Antibody substitutions against an HTH cro/C1-type domain-containing protein

The target was an HTH cro/C1-type domain-containing protein: MQIRPIHTDQDYRAALKQVSVLFDNEPEPGTPEGDYFDVMITLIEAYEARQFPVDLPNPIEAIKFRMEQSGLSAADLAPAIGRTNRVYEVLNGKRALTLPMIWKLHQLFGIPAQSLIKPGKSV

The starting antibody Fv, numbered sequentially along each chain, was: VH: EVQLLESGGGLVQPGGSLRLSCAASGFISDQDLLSWVRQAPGKGLEWVSSILVSSGRTYYADSVKGRFTISRDNSKNTLYLQMNSLRAEDTAVYYCARLNFDDESDDKDPHVWGQGTTVTVSS VL: QAVLTQPASLSASPGASASLTCTLRSGLSIGGLTVYWYQQKPGSPPQYLLRYFTDSDKQQGSGVPSRFSGSKDASANAGILLISGLQSEDEADYYCMILYNAEEVFGGGTKLTVL

Structure prediction before any mutation:
């Protein structure tokens, strides 16, 4: 199994074909095949990010999704955002989500920062 | 200015219980995380448990889950750690700490520590 | 699973500089995390020194001399505490910490000796 850079659409399609065989029986992490799989996925994702940027979820929707998944209330978000009324203002789109808030949400609740950085109309 | 003072440490046999208290003076806000951090003799710092002031949501290190309970009495501005089923490896100095997330504060000491209280678990 | 690794000891001469590293060993990037630094002298609680997120988002603790500074080495996935103009009073244990998922993760500490 040879690892090569992904520069062209042809490289990309070849990489997808090689990796697709492993999706049905994902290799154990830390084995040579598992390491190959992890590296190829990383290269594929880097190419996709450059060539096919997808729209990330609205930052507010990303926060609400994490709240639902983790059972978080508006009060839980106060350390990242401010007093509870400010939290509701951010969640309703009435107050901008700022970069400091984004990084605190990442640190406190593990929300991927890239899920929160997509420009919304109020960011 | 926030100041923290721990109490309740002592000598206890394995399987026993202790309750630590941390009296806070000064303002505790919805942007504070209150924590217990311990240090075994000659060892480094180990996070034990935290509570969000804003919501009362609690967090525990795996080593203490199911045995320790963090709680807070807002009316007395006091943080507690109920320690049950104590083991020899719980022997440490226990520090109470407050981490503030308020970006708009001029607080130059966002992470304030108490002086510690000693817990010794031995037969 | 996040683990912060610090060298156990470091020695440097008075007047020199010491660079204390704090390496994050996980799938997380140090770039997205605030690194907190603490000094601890024997028999005393830890004392907050500073935090560093970026050059525009950092904070020095009360009474902490400007010769203490924070930075990051992105290639090493590490936070760095630089202490310049070392003085004998800088001899202490130094801890780094990150917060992730509300969990405080401490490094193992570095004993700095000033000889």

All structures and effects here were computed by modelling and comparing interfaces, and none was measured.

The first trial made the substitution L:L99T in CDR-L3 (L: marks the light chain, H: the heavy chain, and target residues have no prefix). L:Leu99 had rested against the target's Leu108. Predicted affinity hardly moved, so the starting design remained the baseline, the best design so far. The threonine formed a hydrogen bond to Gln107, and L:Asn101 gained a backbone bond to Leu108, while H:Glu104 lost its salt bridge with Arg86. The gains and losses may have cancelled.

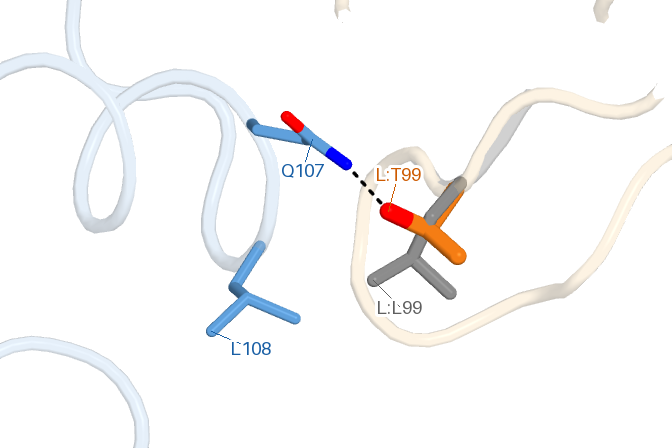
L:L99T beside Gln107 and Leu108, with the old side chain gray, the new one orange and target residues blue. Throughout, dashed lines are the polar contacts of just the one model drawn; the discussion ignores those that don't recur across predictions.

The second trial combined H:S54I, L:L33N and L:Y100N. H:Ser54 had hydrogen-bonded to the backbone of Ala75, L:Leu33 had grazed His106 and Gln107, and L:Tyr100 had lain against Gly110. Predicted affinity decreased sharply, and the antibody could not be placed reliably. Isoleucine cannot supply serine's side-chain hydrogen bond, but any of the three changes could have been responsible.

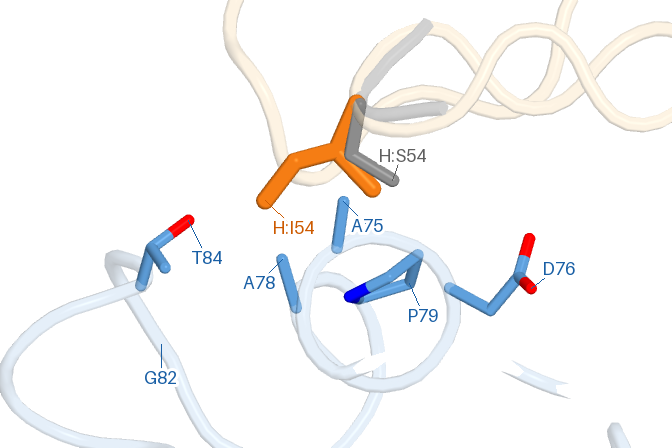
H:S54I, overlaid on the baseline pose, near Ala75, Asp76 and Pro79.

Next came L:L33H alone, at that CDR-L1 leucine on the edge of His106 and Gln107. Predicted affinity increased, and this became the baseline. The histidine's own contacts were just as faint. Elsewhere, H:Leu52 gained packing with Phe109 and L:Ala102 with Leu108, while L:Leu99 and L:Tyr100 lost theirs and L:Thr34 gave up a hydrogen bond to Gln107. The benefit may have come from this resettling.

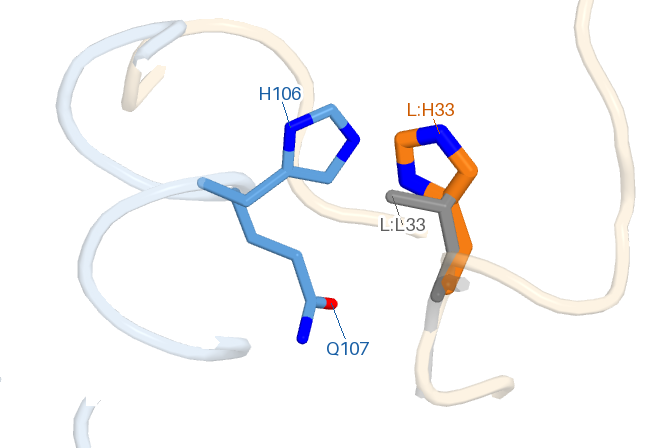
L:L33H beside His106 and Gln107.

One position earlier, L:G32I replaced a glycine that had skimmed Trp103, His106 and Gln107. The result was a large decrease in predicted affinity, with no dependable binding mode. Isoleucine branches right beside the backbone, and the loop may not have accommodated that shape.

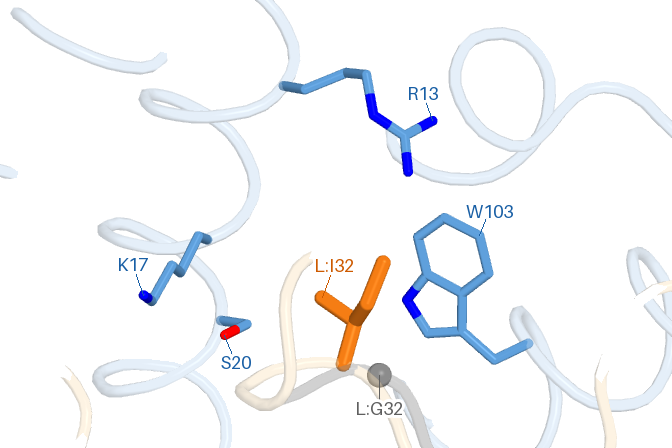
L:G32I with Arg13, Lys17, Ser20 and Trp103.

In the same loop, L:G27Q changed a glycine with no consistent target contact. Predicted affinity stayed level, and the glycine was kept. Glutamine found no lasting partner either, suggesting that this position lay outside the interface.

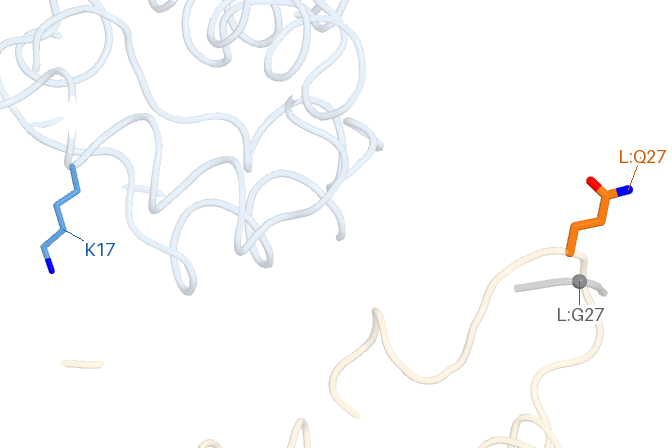
L:G27Q with Lys17.

The sixth trial made H:F101I in CDR-H3. The phenylalanine had packed against Pro79, Lys104 and Leu108, and its backbone had hydrogen-bonded to Lys104. Predicted affinity decreased steeply, and the modelled complex became uncertain. Isoleucine is also hydrophobic, so the reach and flat face of the ring probably mattered.

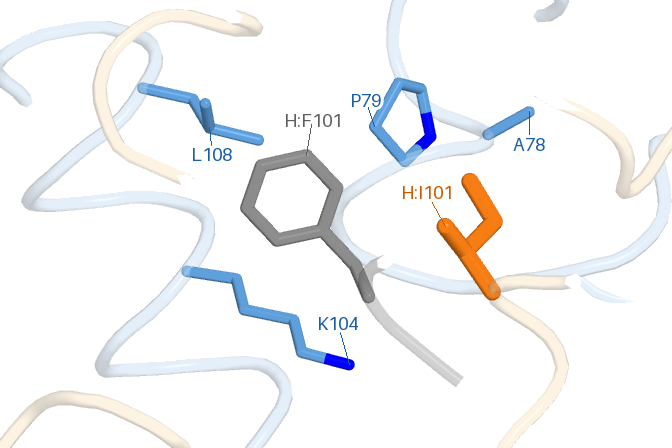
H:F101I with Ala78, Pro79, Lys104 and Leu108.

H:F101I then appeared together with H:D30L and H:S55N. Besides the ring's contacts, this involved H:Asp30, which had brushed Ala78, Pro79 and Thr84, and H:Ser55, which had sat against Ala75 and Asp76 and hydrogen-bonded to the latter. Again there was a large decrease in predicted affinity and no trustworthy placement. Losing the ring could have sufficed, so this said little about the other two changes.

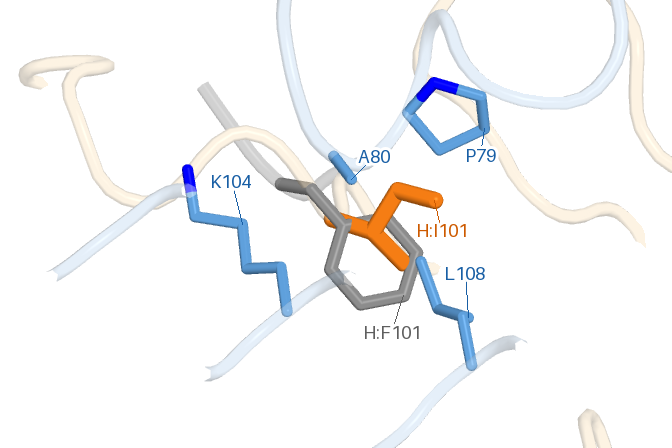
H:F101I, overlaid on the baseline pose, near Pro79, Ala80, Lys104 and Leu108.

Further along CDR-H3, H:E104W replaced the glutamate that had formed a salt bridge with Arg86. Predicted affinity decreased greatly. The tryptophan made no stable contact, and the antibody shifted on the target. Because the same bridge had vanished without net cost in the first trial, the bulky ring or the removal of the negative charge probably did harm beyond breaking that pair.

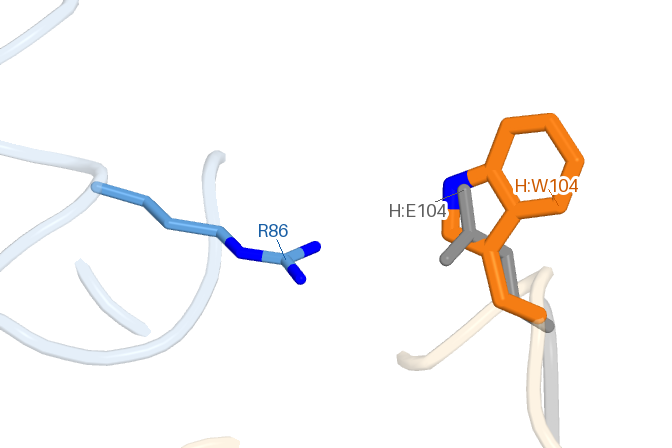
H:E104W with Arg86.

Back in CDR-L1, L:T34S altered a threonine whose backbone had hydrogen-bonded to Gln107. This left predicted affinity essentially unchanged, and the baseline stood. Serine kept the bond, so the threonine's methyl group seemed dispensable.

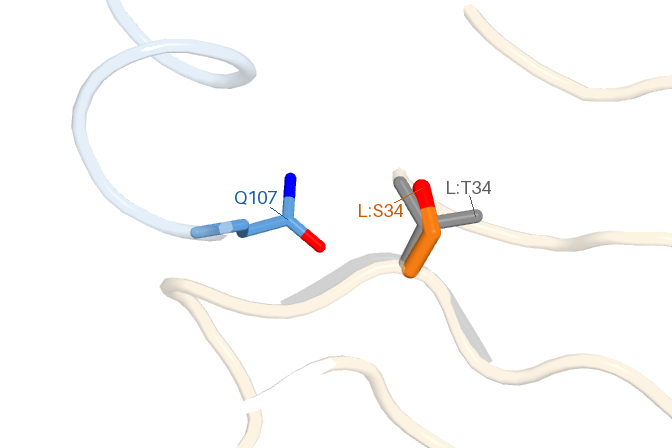
L:T34S beside Gln107.

The tenth trial, L:F53M, exchanged the CDR-L2 phenylalanine that had leaned on Trp103. An increase in predicted affinity followed, and the methionine joined L:His33 in the baseline. It packed against the same tryptophan, so the contacts alone did not explain the gain. Perhaps a flexible hydrophobic chain fitted the indole more closely than a rigid ring had.

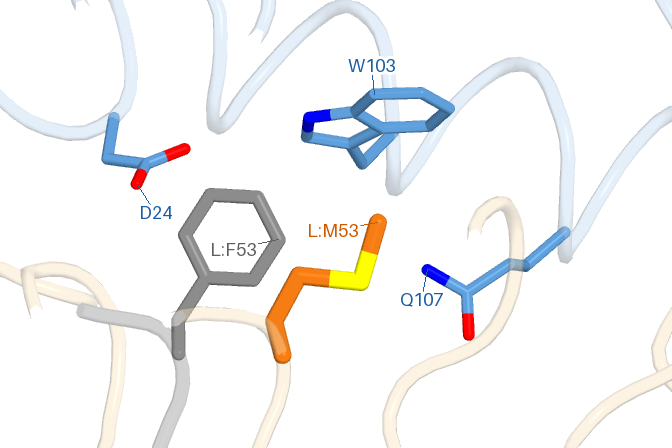
L:F53M with Asp24, Trp103 and Gln107.

Then H:S55Y, L:G32A and L:S56P were made together. H:Ser55 had engaged Ala75 and Asp76, L:Gly32 had lightly met Trp103, His106 and Gln107, and L:Ser56 had lacked a regular partner. Predicted affinity showed a steep decrease, and no clear arrangement emerged. Tyrosine may have crowded the helix bearing Ala75 and Asp76, though its effect was not isolated.

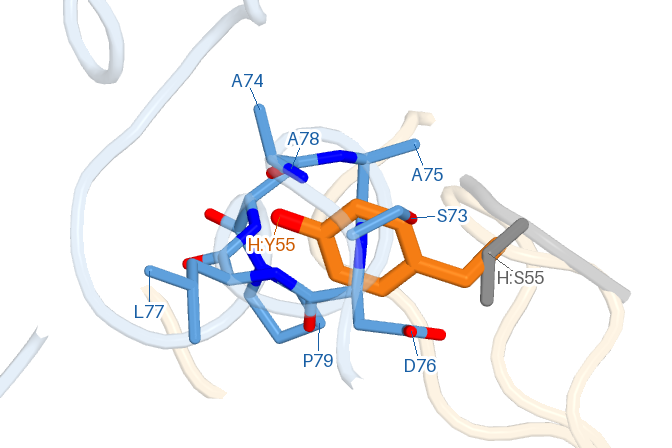
H:S55Y, overlaid on the baseline pose, near Ser73, Ala75, Asp76 and Pro79.

Another trio was H:F101Y, L:G32F and L:H33T. The heavy-chain ring had covered Pro79, Lys104 and Leu108, while both light-chain residues had grazed His106 and Gln107, the glycine also reaching Trp103. Predicted affinity decreased heavily, leaving the geometry unresolved. A hydroxyl added at the hydrophobic site or a rigid ring in CDR-L1 might have fitted poorly, but the causes could not be separated.

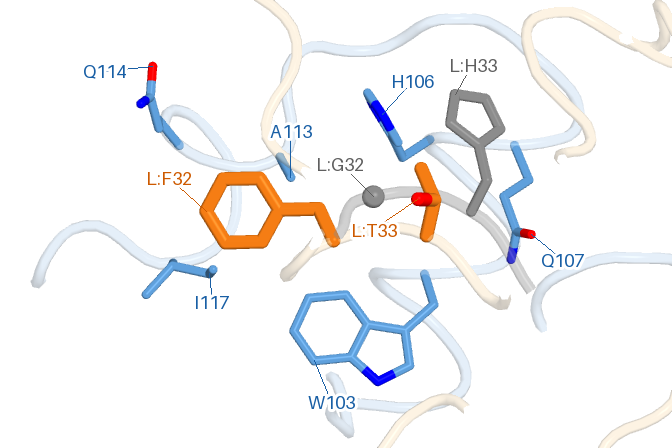
L:G32F and L:H33T with Trp103, His106, Gln107 and Ala113.

The thirteenth trial grouped H:R57Y, H:Y59F and H:F101L. H:Arg57 had formed a salt bridge with Asp76, packed against it and Leu72, and hydrogen-bonded to the backbone of Gly71. H:Tyr59 had just reached Phe109, and H:Phe101 had occupied its site on Pro79, Lys104 and Leu108. The decrease in predicted affinity was large, and the model could not settle on a pose. Losing the arginine's charge and losing the phenylalanine's ring were both plausible causes.

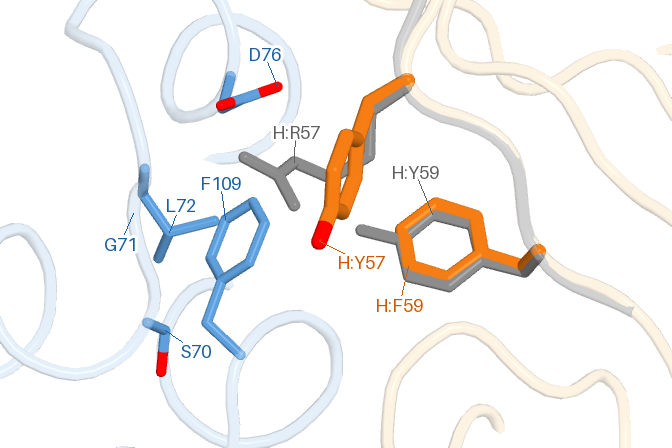
H:R57Y and H:Y59F, overlaid on the baseline pose, near Gly71, Leu72, Asp76 and Phe109.

The following trial brought together H:L33M, L:G32L and L:H33Y. H:Leu33, in CDR-H1, had made no persistent contact. L:Gly32 and L:His33 had been at the fringe of His106 and Gln107, with the glycine also near Trp103. Predicted affinity increased, and all three entered the baseline. L:Leu32 now packed against Trp103 and His106, L:Tyr33 against His106 and Gln107, and H:Leu52 against Pro79, while H:Met33 still had no firm partner. Fuller coverage of the Trp103 helix was the likely reason, although no single substitution could be credited. Leucine branches farther from the backbone than isoleucine, which may explain their different fates at light-chain position 32, but the neighbouring residue differed too.

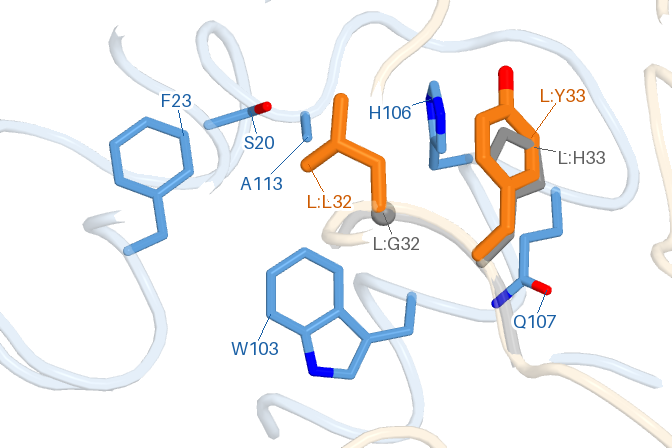
L:G32L and L:H33Y with Phe23, Trp103, His106 and Gln107.

In CDR-H1, H:Q31Y replaced a glutamine that had lain against Pro79 and Gly82 and hydrogen-bonded to the proline's backbone. Predicted affinity was about the same, so the glutamine stayed. Tyrosine kept the packing without the bond, its broader surface perhaps making up the difference.

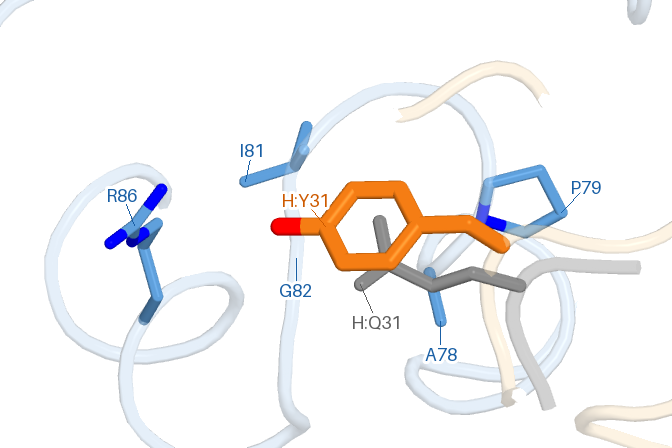
H:Q31Y with Pro79, Gly82 and Arg86.

H:S55N was then tried alone, at the CDR-H2 serine nestled against Ala75 and Asp76. It brought a large decrease in predicted affinity. Asparagine still touched and hydrogen-bonded to Asp76, but the packing with Ala75 was gone. The site probably had room only for a small side chain, which would also fit the earlier result with tyrosine.

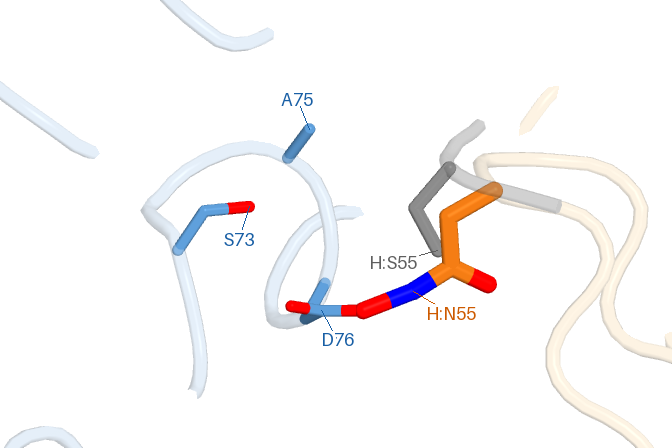
H:S55N with Ser73, Ala75 and Asp76.

In CDR-L2, L:M53S shortened the methionine that had rested on Trp103. Predicted affinity decreased, and the methionine was retained. Serine made no sustained contact, and new packing between H:Leu52 and Asp76 did not compensate. Taken with phenylalanine, this suggested that the position needed a hydrophobic side chain long enough to reach the tryptophan.

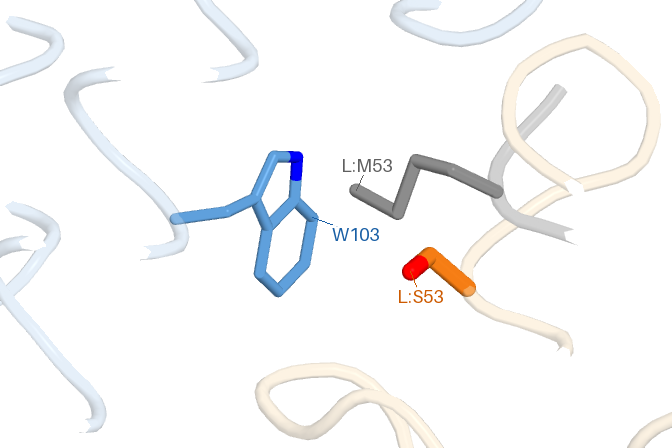
L:M53S with Trp103.

The best design overall came from the fourteenth trial. Relative to the start it carried H:L33M, L:G32L, L:L33Y and L:F53M, and its predicted affinity had increased greatly. Its sequence was: VH: EVQLLESGGGLVQPGGSLRLSCAASGFISDQDMLSWVRQAPGKGLEWVSSILVSSGRTYYADSVKGRFTISRDNSKNTLYLQMNSLRAEDTAVYYCARLNFDDESDDKDPHVWGQGTTVTVSS VL: QAVLTQPASLSASPGASASLTCTLRSGLSIGLYTVYWYQQKPGSPPQYLLRYMTDSDKQQGSGVPSRFSGSKDASANAGILLISGLQSEDEADYYCMILYNAEEVFGGGTKLTVL

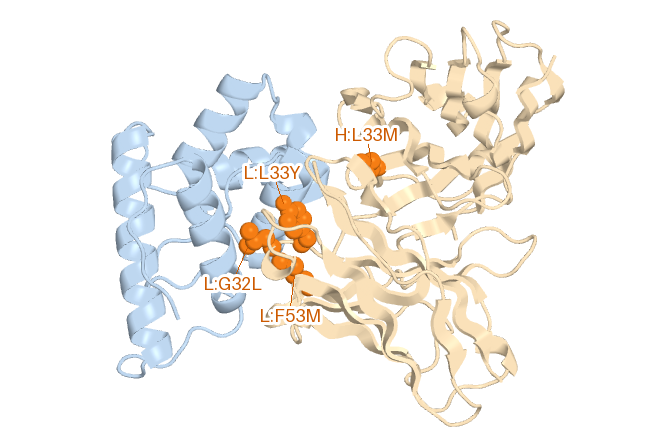
The final complex, with the target pale blue, the antibody pale orange and the side chains that differ from the start as orange spheres.

So what did this target want from a binder? In the confidently modelled final complex, the heavy chain held the stretch from Gly71 to Arg86. The predictions favored keeping a small hydrogen-bonding residue, H:Ser55, against Ala75 and Asp76, an aromatic ring, H:Phe101, across Pro79, Lys104 and Leu108, and the acidic H:Glu104 facing Arg86. H:Arg57 paired with Asp76, H:Asp103 with Lys104, and H:Ser54 with the backbone of Ala75, though none of these three was tested alone.

Along the helix from Trp103 to Leu108, the predictions favored hydrophobic and aromatic cover from the light chain: methionine at position 53, ahead of phenylalanine or serine, and leucine and tyrosine at 32 and 33, supported only as part of a combination. Backbone hydrogen bonds from L:Thr34, L:Asn101 and L:Ala102 secured Gln107 and Leu108. The changes to avoid, by these predictions, were enlarging H:Ser55, removing the ring of H:Phe101, putting a bulky aromatic in place of H:Glu104, and giving the light chain isoleucine at 32 or a short polar residue at 53.